Scientist: The target is cytochrome c from Campylobacterota: MKKLLLIPTLMFSFSSVNAYTQGERIEDMQKMAQAMQDIQAGFFYNNLDIVKDGVKTLKETVVKIGPTSEEITDKDVFERWLRNNVKMTKRIKSKITRRADDIEERFADNDPRQALQAYERIAGECLKCHVELRKW

The starting minibinder has 82 residues: EDYTVIMTLNADLTEATLRVYDEDGNETVLLRVATKIPKKDGHTYYVPAYFEVDGRKFAIAVEAEVGEDSITLELLEKWQLN

Backbone model:
């Protein structure tokens, strides 16, 4: 057994963000659904401004998605979420953000086919979260 | 208002100590939390912790990655609950 273990220490500044209420999370899910619809409309109307607005809303909203105060406060629920879901959730949020940037960039570069592929990838990530985390 | 949180694991990985300091450097919280971090290489363990300062309730989640001769701590998330 190796016994020379450095005593691990973690230091961070605590400027916290309030945890979600259930109503706030529902509202943000609806906001993201609307943003996806707006982006789709931007494709149909060939309107970059509509696409940009939808992308902005989607990115600003998805980074906020997380467990509610009630879920965090329930130790058994929170520990299960940490073990099973936290890494997947962070990865999904990161992919959505990156692909949202791709939509705007590709659409602005007159490559709507590649922009649509990015849009389809986002829809897939939304479904993955619903299937894997909520048993849809 | 900002606080500084320091988490330290004991050598046998059965206890985490949290120290919370205010902006002036005064220690406002000292907490000990039992942990069950395995001493086996390749395992990841999550350390949830809850504390309260001045009526405000906080939660953090820390990831401990156990290596062959080291443990890496990383803050995953932090929240104010009220």
């Amino acid at each position: 057994m190796k016994k020379l273990l450095l005593i691990p220490t973690l230091m961070f500044s605590f400027s916290s963000v309030n945890a979600y209420t259930q109503g706030e999370r529902i509202e943000d899910m609806q906001k993201m659904a609307q943003a996806m619809q707006d982006i789709q409309a931007g494709f149909f109307y060939n309107n970059l401004d509509i696409v940009k607005d939808g992308v902005k809303t989607l990115k600003e909203t998805v980074v906020k998605i997380g467990p509610t105060s009630e879920e965090i406060t329930d130790k058994d629920v929170f520990e299960r979420w940490l073990r099973n879901n936290v890494k997947m959730t962070k990865r999904i949020k990161s992919k959505i953000t990156r692909r949202a940037d791709d939509i705007e960039e590709r659409f602005a570069d007159n490559d709507p086919r590649q922009a649509l592929q990015a849009y389809e990838r986002i829809a897939g990530e939304c479904l993955k979260c619903h299937v894997e985390l909520r048993k849809w | 208002e900002d606080y500084t949180v320091i988490m330290t694991l004991n050598a046998d990985l059965t206890e985490a100590t949290l120290r919370v300091y205010d902006e002036d450097g005064n220690e406002t919280v000292l907490l000990r939390v039992a942990t069950k971090i395995p001493k086996k290489d390749g395992h990841t363990y999550y350390v949830p912790a809850y504390f309260e300062v001045d009526g405000r309730k906080f939660a953090i989640a820390v990831e401990a990655e156990v290596g062959e001769d080291s443990i890496t701590l990383e803050l995953l998330e932090k929240w104010q609950l009220n």

Where do they meet?

Colleague: The binder's first strand pairs with a target strand bearing L10, F12 and F14, while its sheet also rests against a helical stretch around target F78, E79 and L82. These structures and binding effects are predictions, so experiments might show something different. Each mutant is compared with the baseline, the best binder so far.

Scientist: What does E68L+D69E do?

Colleague: Binder E68 has no lasting contact, and D69 only grazes target K2, L4 and L5. The pair is computed to be neutral. Both loop positions stay largely out of reach, which probably explains it.

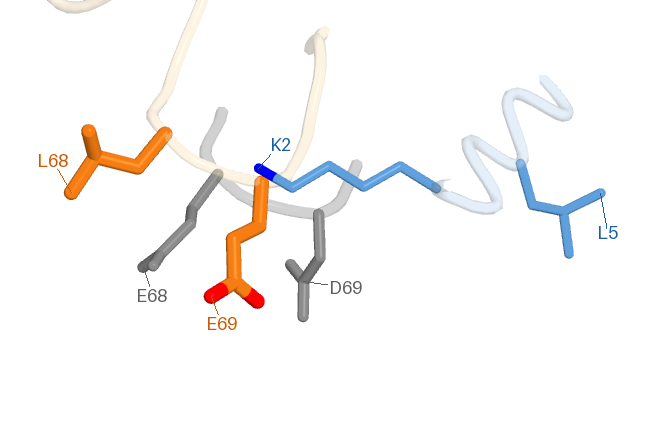
E68L+D69E near target K2 and L5, with old side chains gray, new ones orange and target residues blue. Throughout, dashed lines are the polar contacts of just the one model drawn; only those that persist from model to model count as bonds in the text.

Scientist: And P48I+K78Q?

Colleague: Binder P48 meets target F78, E79 and L82; binder K78 touches target F14 and hydrogen-bonds to the S13 backbone. The prediction is essentially unchanged. Isoleucine keeps proline's partners, while glutamine keeps F14 but loses the bond.

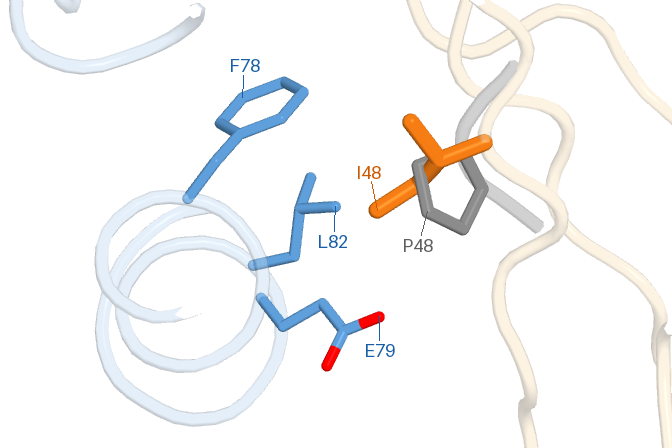
P48I beside target F78, E79 and L82.

Scientist: What about L75A+L76F?

Colleague: The first leucine touches target F12, the second target V86 and K90. This mutant is computed to be unfavorable. Phenylalanine adds target L82, but binder I60 loses target F12. Alanine may leave that pocket underfilled, though neither swap is isolated.

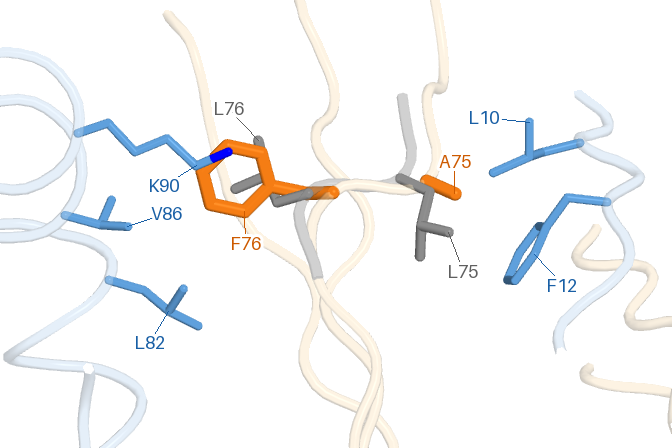
L75A+L76F among target L10, F12, L82, V86 and K90.

Scientist: How does M7F+R56K fare?

Colleague: Binder M7 pairs its backbone with target L10, and binder R56 has no steady partner. Together the swaps are computed to be favorable, making a new baseline. The pairing persists, lysine reaches target S16, binder D2 bonds to target S15, and binder E63 forms a salt bridge with target K90. Either swap could be responsible.

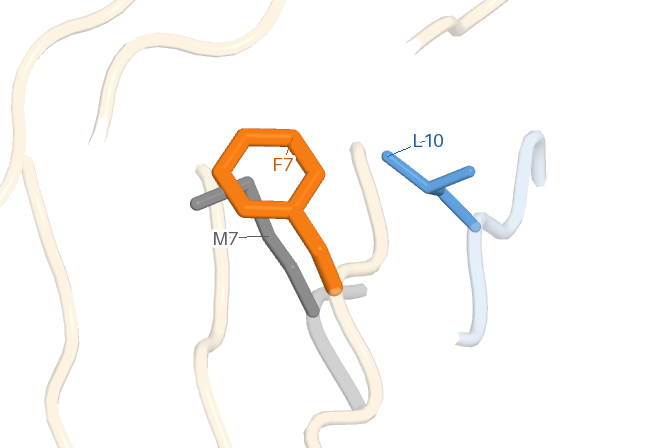
M7F next to target L10.

Scientist: From there, F58N+L73M?

Colleague: Binder F58 covers target F14 and S16; binder L73 lies along target P8, T9 and L10. The computed effect is unfavorable. Methionine keeps its neighbors, but asparagine loses S16, and binder Y3 leaves F14. Trading a ring for a polar group plausibly weakens this hydrophobic cluster.

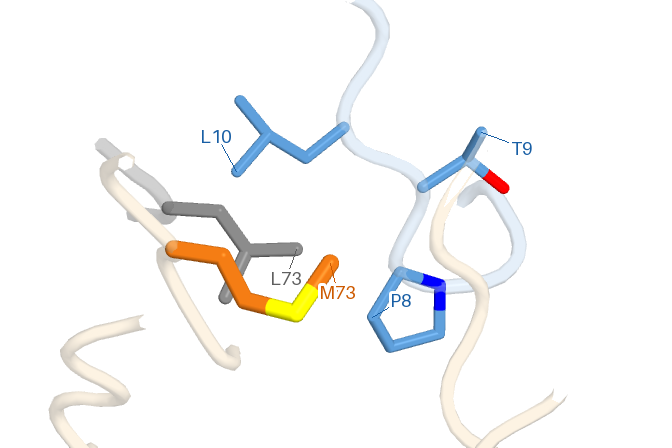
L73M against target P8, T9 and L10.

Scientist: What happens with F7M+P48Y?

Colleague: Binder F7 pairs with target L10, and proline now touches target F78 and L82. This is computed to be favorable and becomes the baseline. The restored methionine keeps the pairing. Tyrosine spans target K75, F78, E79 and L82 and hydrogen-bonds to E79. Its ring and hydroxyl seem suited to this partly oily, partly charged surface, though the gain belongs to the pair.

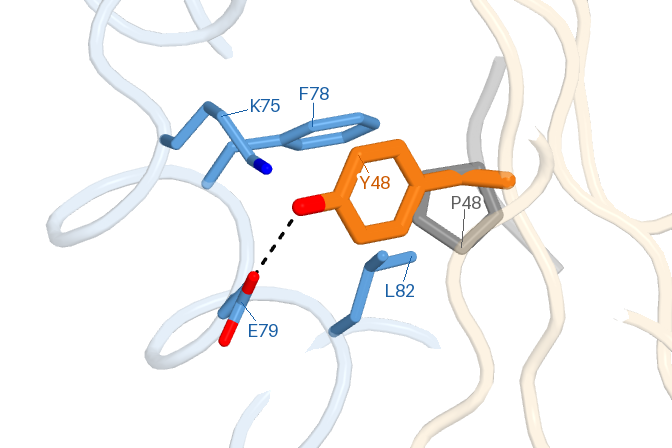
P48Y alongside target K75, F78, E79 and L82.

Scientist: And T8P+K56T?

Colleague: Binder T8 touches target I7 and bonds to T9, while the lysine rests on target S16. The prediction is unfavorable. Proline touches T9 without bonding, and the new threonine hardly reaches S16. Lacking a backbone NH, proline probably suits this strand poorly.

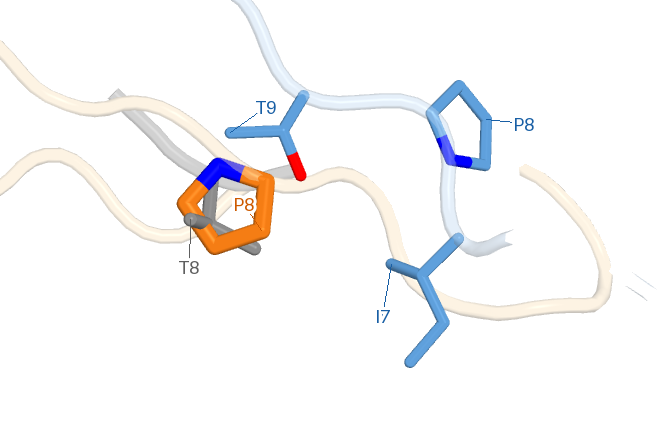
T8P near target I7, P8 and T9.

Scientist: What of L75F alone?

Colleague: In this baseline the leucine contacts target L10. The swap is computed to be strongly unfavorable. The ring meets target F12 instead, and binder L9 loses its backbone bond to target P8, suggesting that the extra bulk disturbs strand pairing.

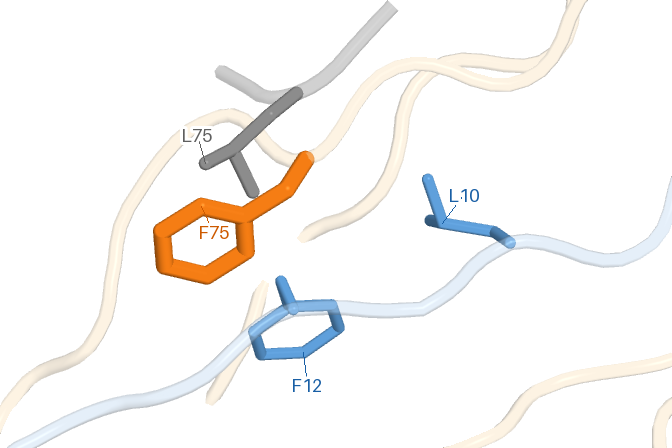
L75F with target L10 and F12.

Scientist: And K78V?

Colleague: The lysine touches target S13 and F14 and bonds to the S13 backbone. Valine is computed to be favorable and joins the baseline. It gives up that bond but nestles against target F12 and F14. A compact, strand-favoring hydrophobe probably fits those rings better.

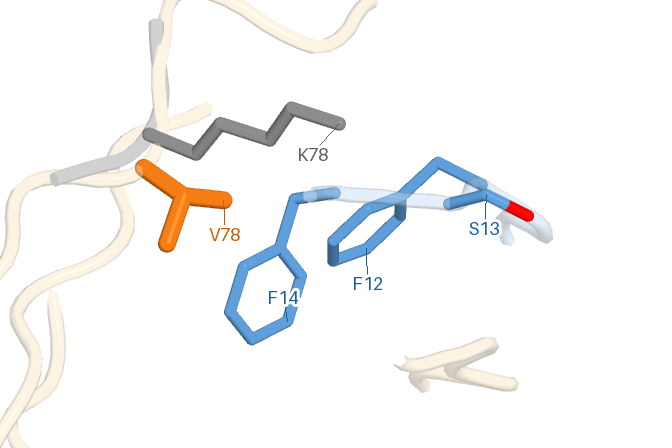
K78V beside target F12, S13 and F14.

Scientist: How about I60L?

Colleague: Isoleucine sits against target F12. The computed result is neutral, so the baseline stands. Leucine only skims F12, and binder L75 loses target L10, apparently at little cost.

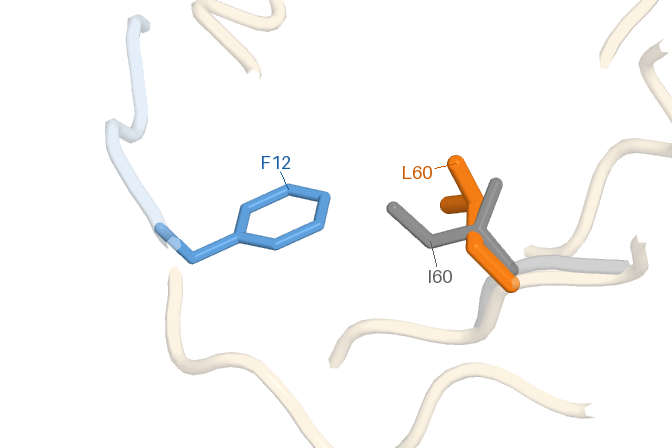
I60L next to target F12.

Scientist: What does N10S+F58L give?

Colleague: Binder N10 brushes target P8, and binder F58 covers target F14 and S16. They are computed to be unfavorable swaps in combination. Serine has no lasting contact, leucine keeps only F14, and the binder's first three residues lose contacts with target S15 and S16. The ring may support that end of the interface.

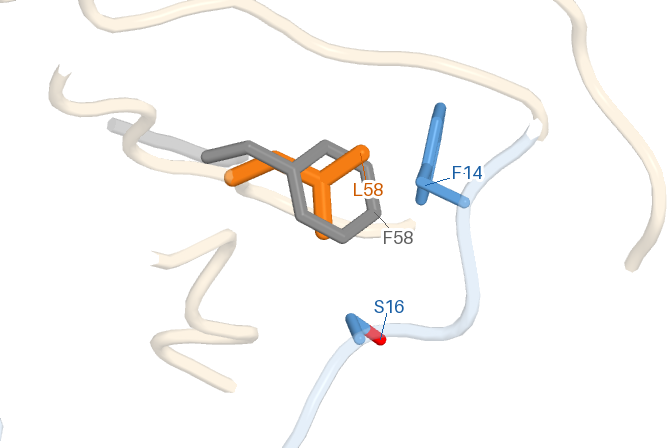
F58L near target F14 and S16.

Scientist: And D2N+M7E?

Colleague: Binder D2 bonds to target S15, and the methionine pairs with target L10. This comes out unfavorable in the prediction. Both bonds give way to glancing contacts. Glutamate may be poorly accommodated beside the oily target strand, though asparagine could contribute.

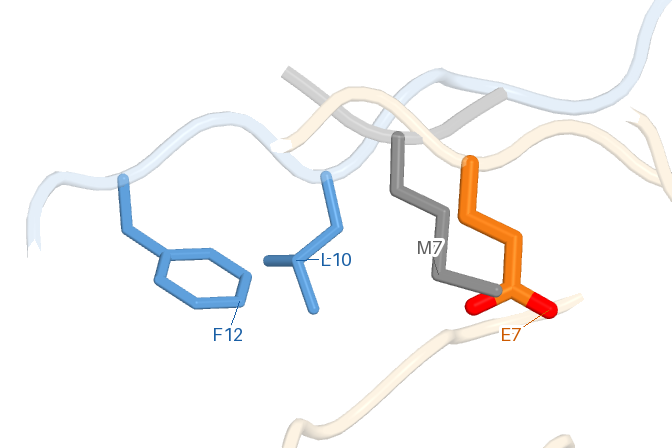
M7E beside target L10 and F12.

Scientist: What about L9V?

Colleague: The leucine's backbone bonds to target P8. Valine is computed to be unfavorable. That bond survives, but binder T8 loses its hydrogen bond to target T9, and binder L73 loses touch with T9. The shorter side chain may shift the local packing.

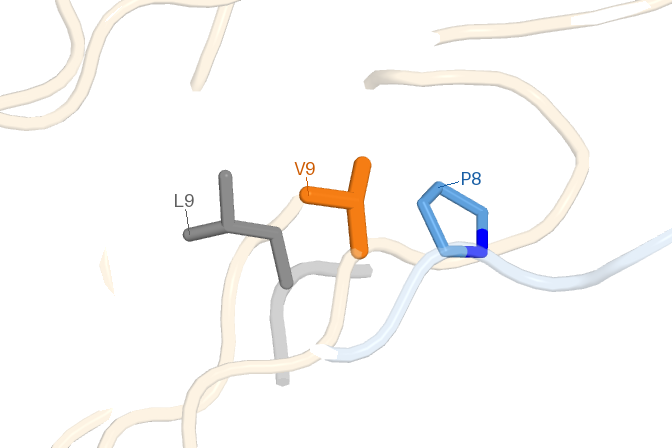
L9V next to target P8.

Scientist: And P38M+Y50R?

Colleague: Binder P38 has no steady partner; binder Y50 lies against target K75 and F78 and bonds to the I72 backbone. The computed effect is strongly unfavorable. Methionine gains target E79, L82 and R83, while arginine keeps only the bond. Lost aromatic packing, or positive charge near K75, may outweigh the additions.

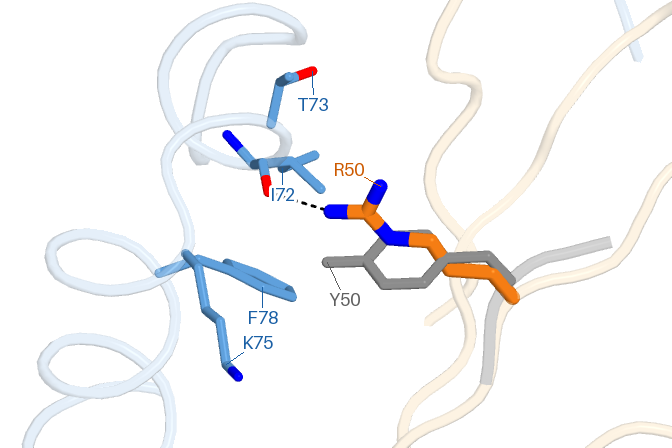
Y50R among target I72, T73, K75 and F78.

Scientist: What does K56R do?

Colleague: Lysine touches and hydrogen-bonds to target S16. The reversal is computed to be neutral, so lysine stays. Arginine makes the same contacts, suggesting that either long basic side chain serves here.

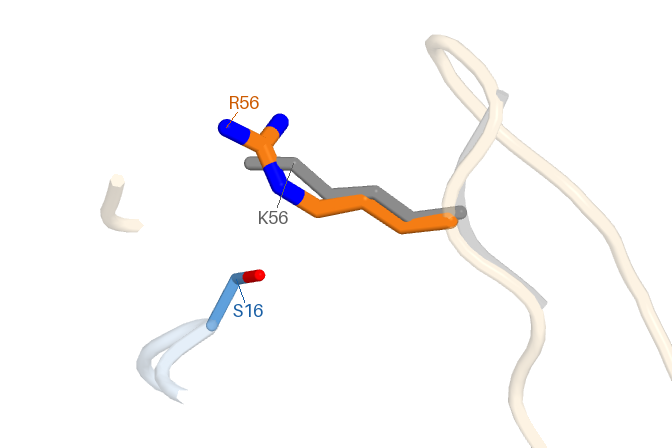
K56R beside target S16.

Scientist: And Y48P+V78E?

Colleague: Tyrosine covers target F78, E79 and L82, bonding to E79, and valine meets target F12 and F14. This pair is computed to be strongly unfavorable. Proline loses E79 and glutamate loses F12, so both parts of the site probably suffer at once.

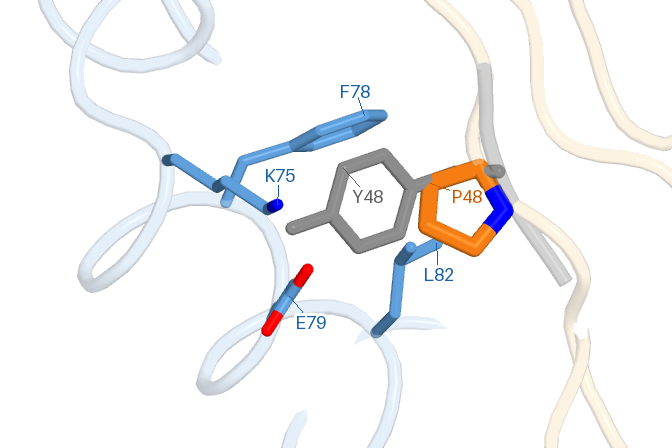
Y48P alongside target K75, F78, E79 and L82.

Scientist: Which design ranks best overall?

Colleague: The one carrying P48Y+R56K+K78V, computed to be far more favorable than the start, with a confidently predicted interface: EDYTVIMTLNADLTEATLRVYDEDGNETVLLRVATKIPKKDGHTYYVYAYFEVDGKKFAIAVEAEVGEDSITLELLEVWQLN

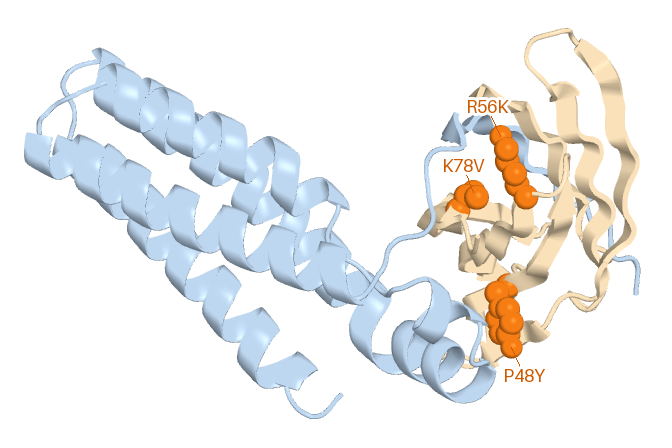
The final complex, with the target pale blue, the binder pale orange and side chains differing from the start as orange spheres.

Scientist: So what does this target want from a binder?

Colleague: The predictions favor an unbroken edge strand, with binder positions 1 through 9 pairing along target S16 to P8. Around target L10, F12 and F14, they favor closely fitted hydrophobic binder residues: phenylalanine at 58, isoleucine or leucine at 60, leucine at 75 and valine at 78. Against the helical surface around target F78, they favor tyrosines at binder 48 and 50, each offering a ring and a hydrogen bond. Binder 56 accepts lysine or arginine.

Single swaps argue against phenylalanine at binder 75 and valine at 9. Paired swaps argue, less specifically, against proline at 8 or 48, glutamate at 7 or 78, and removing the rings at 50 or 58.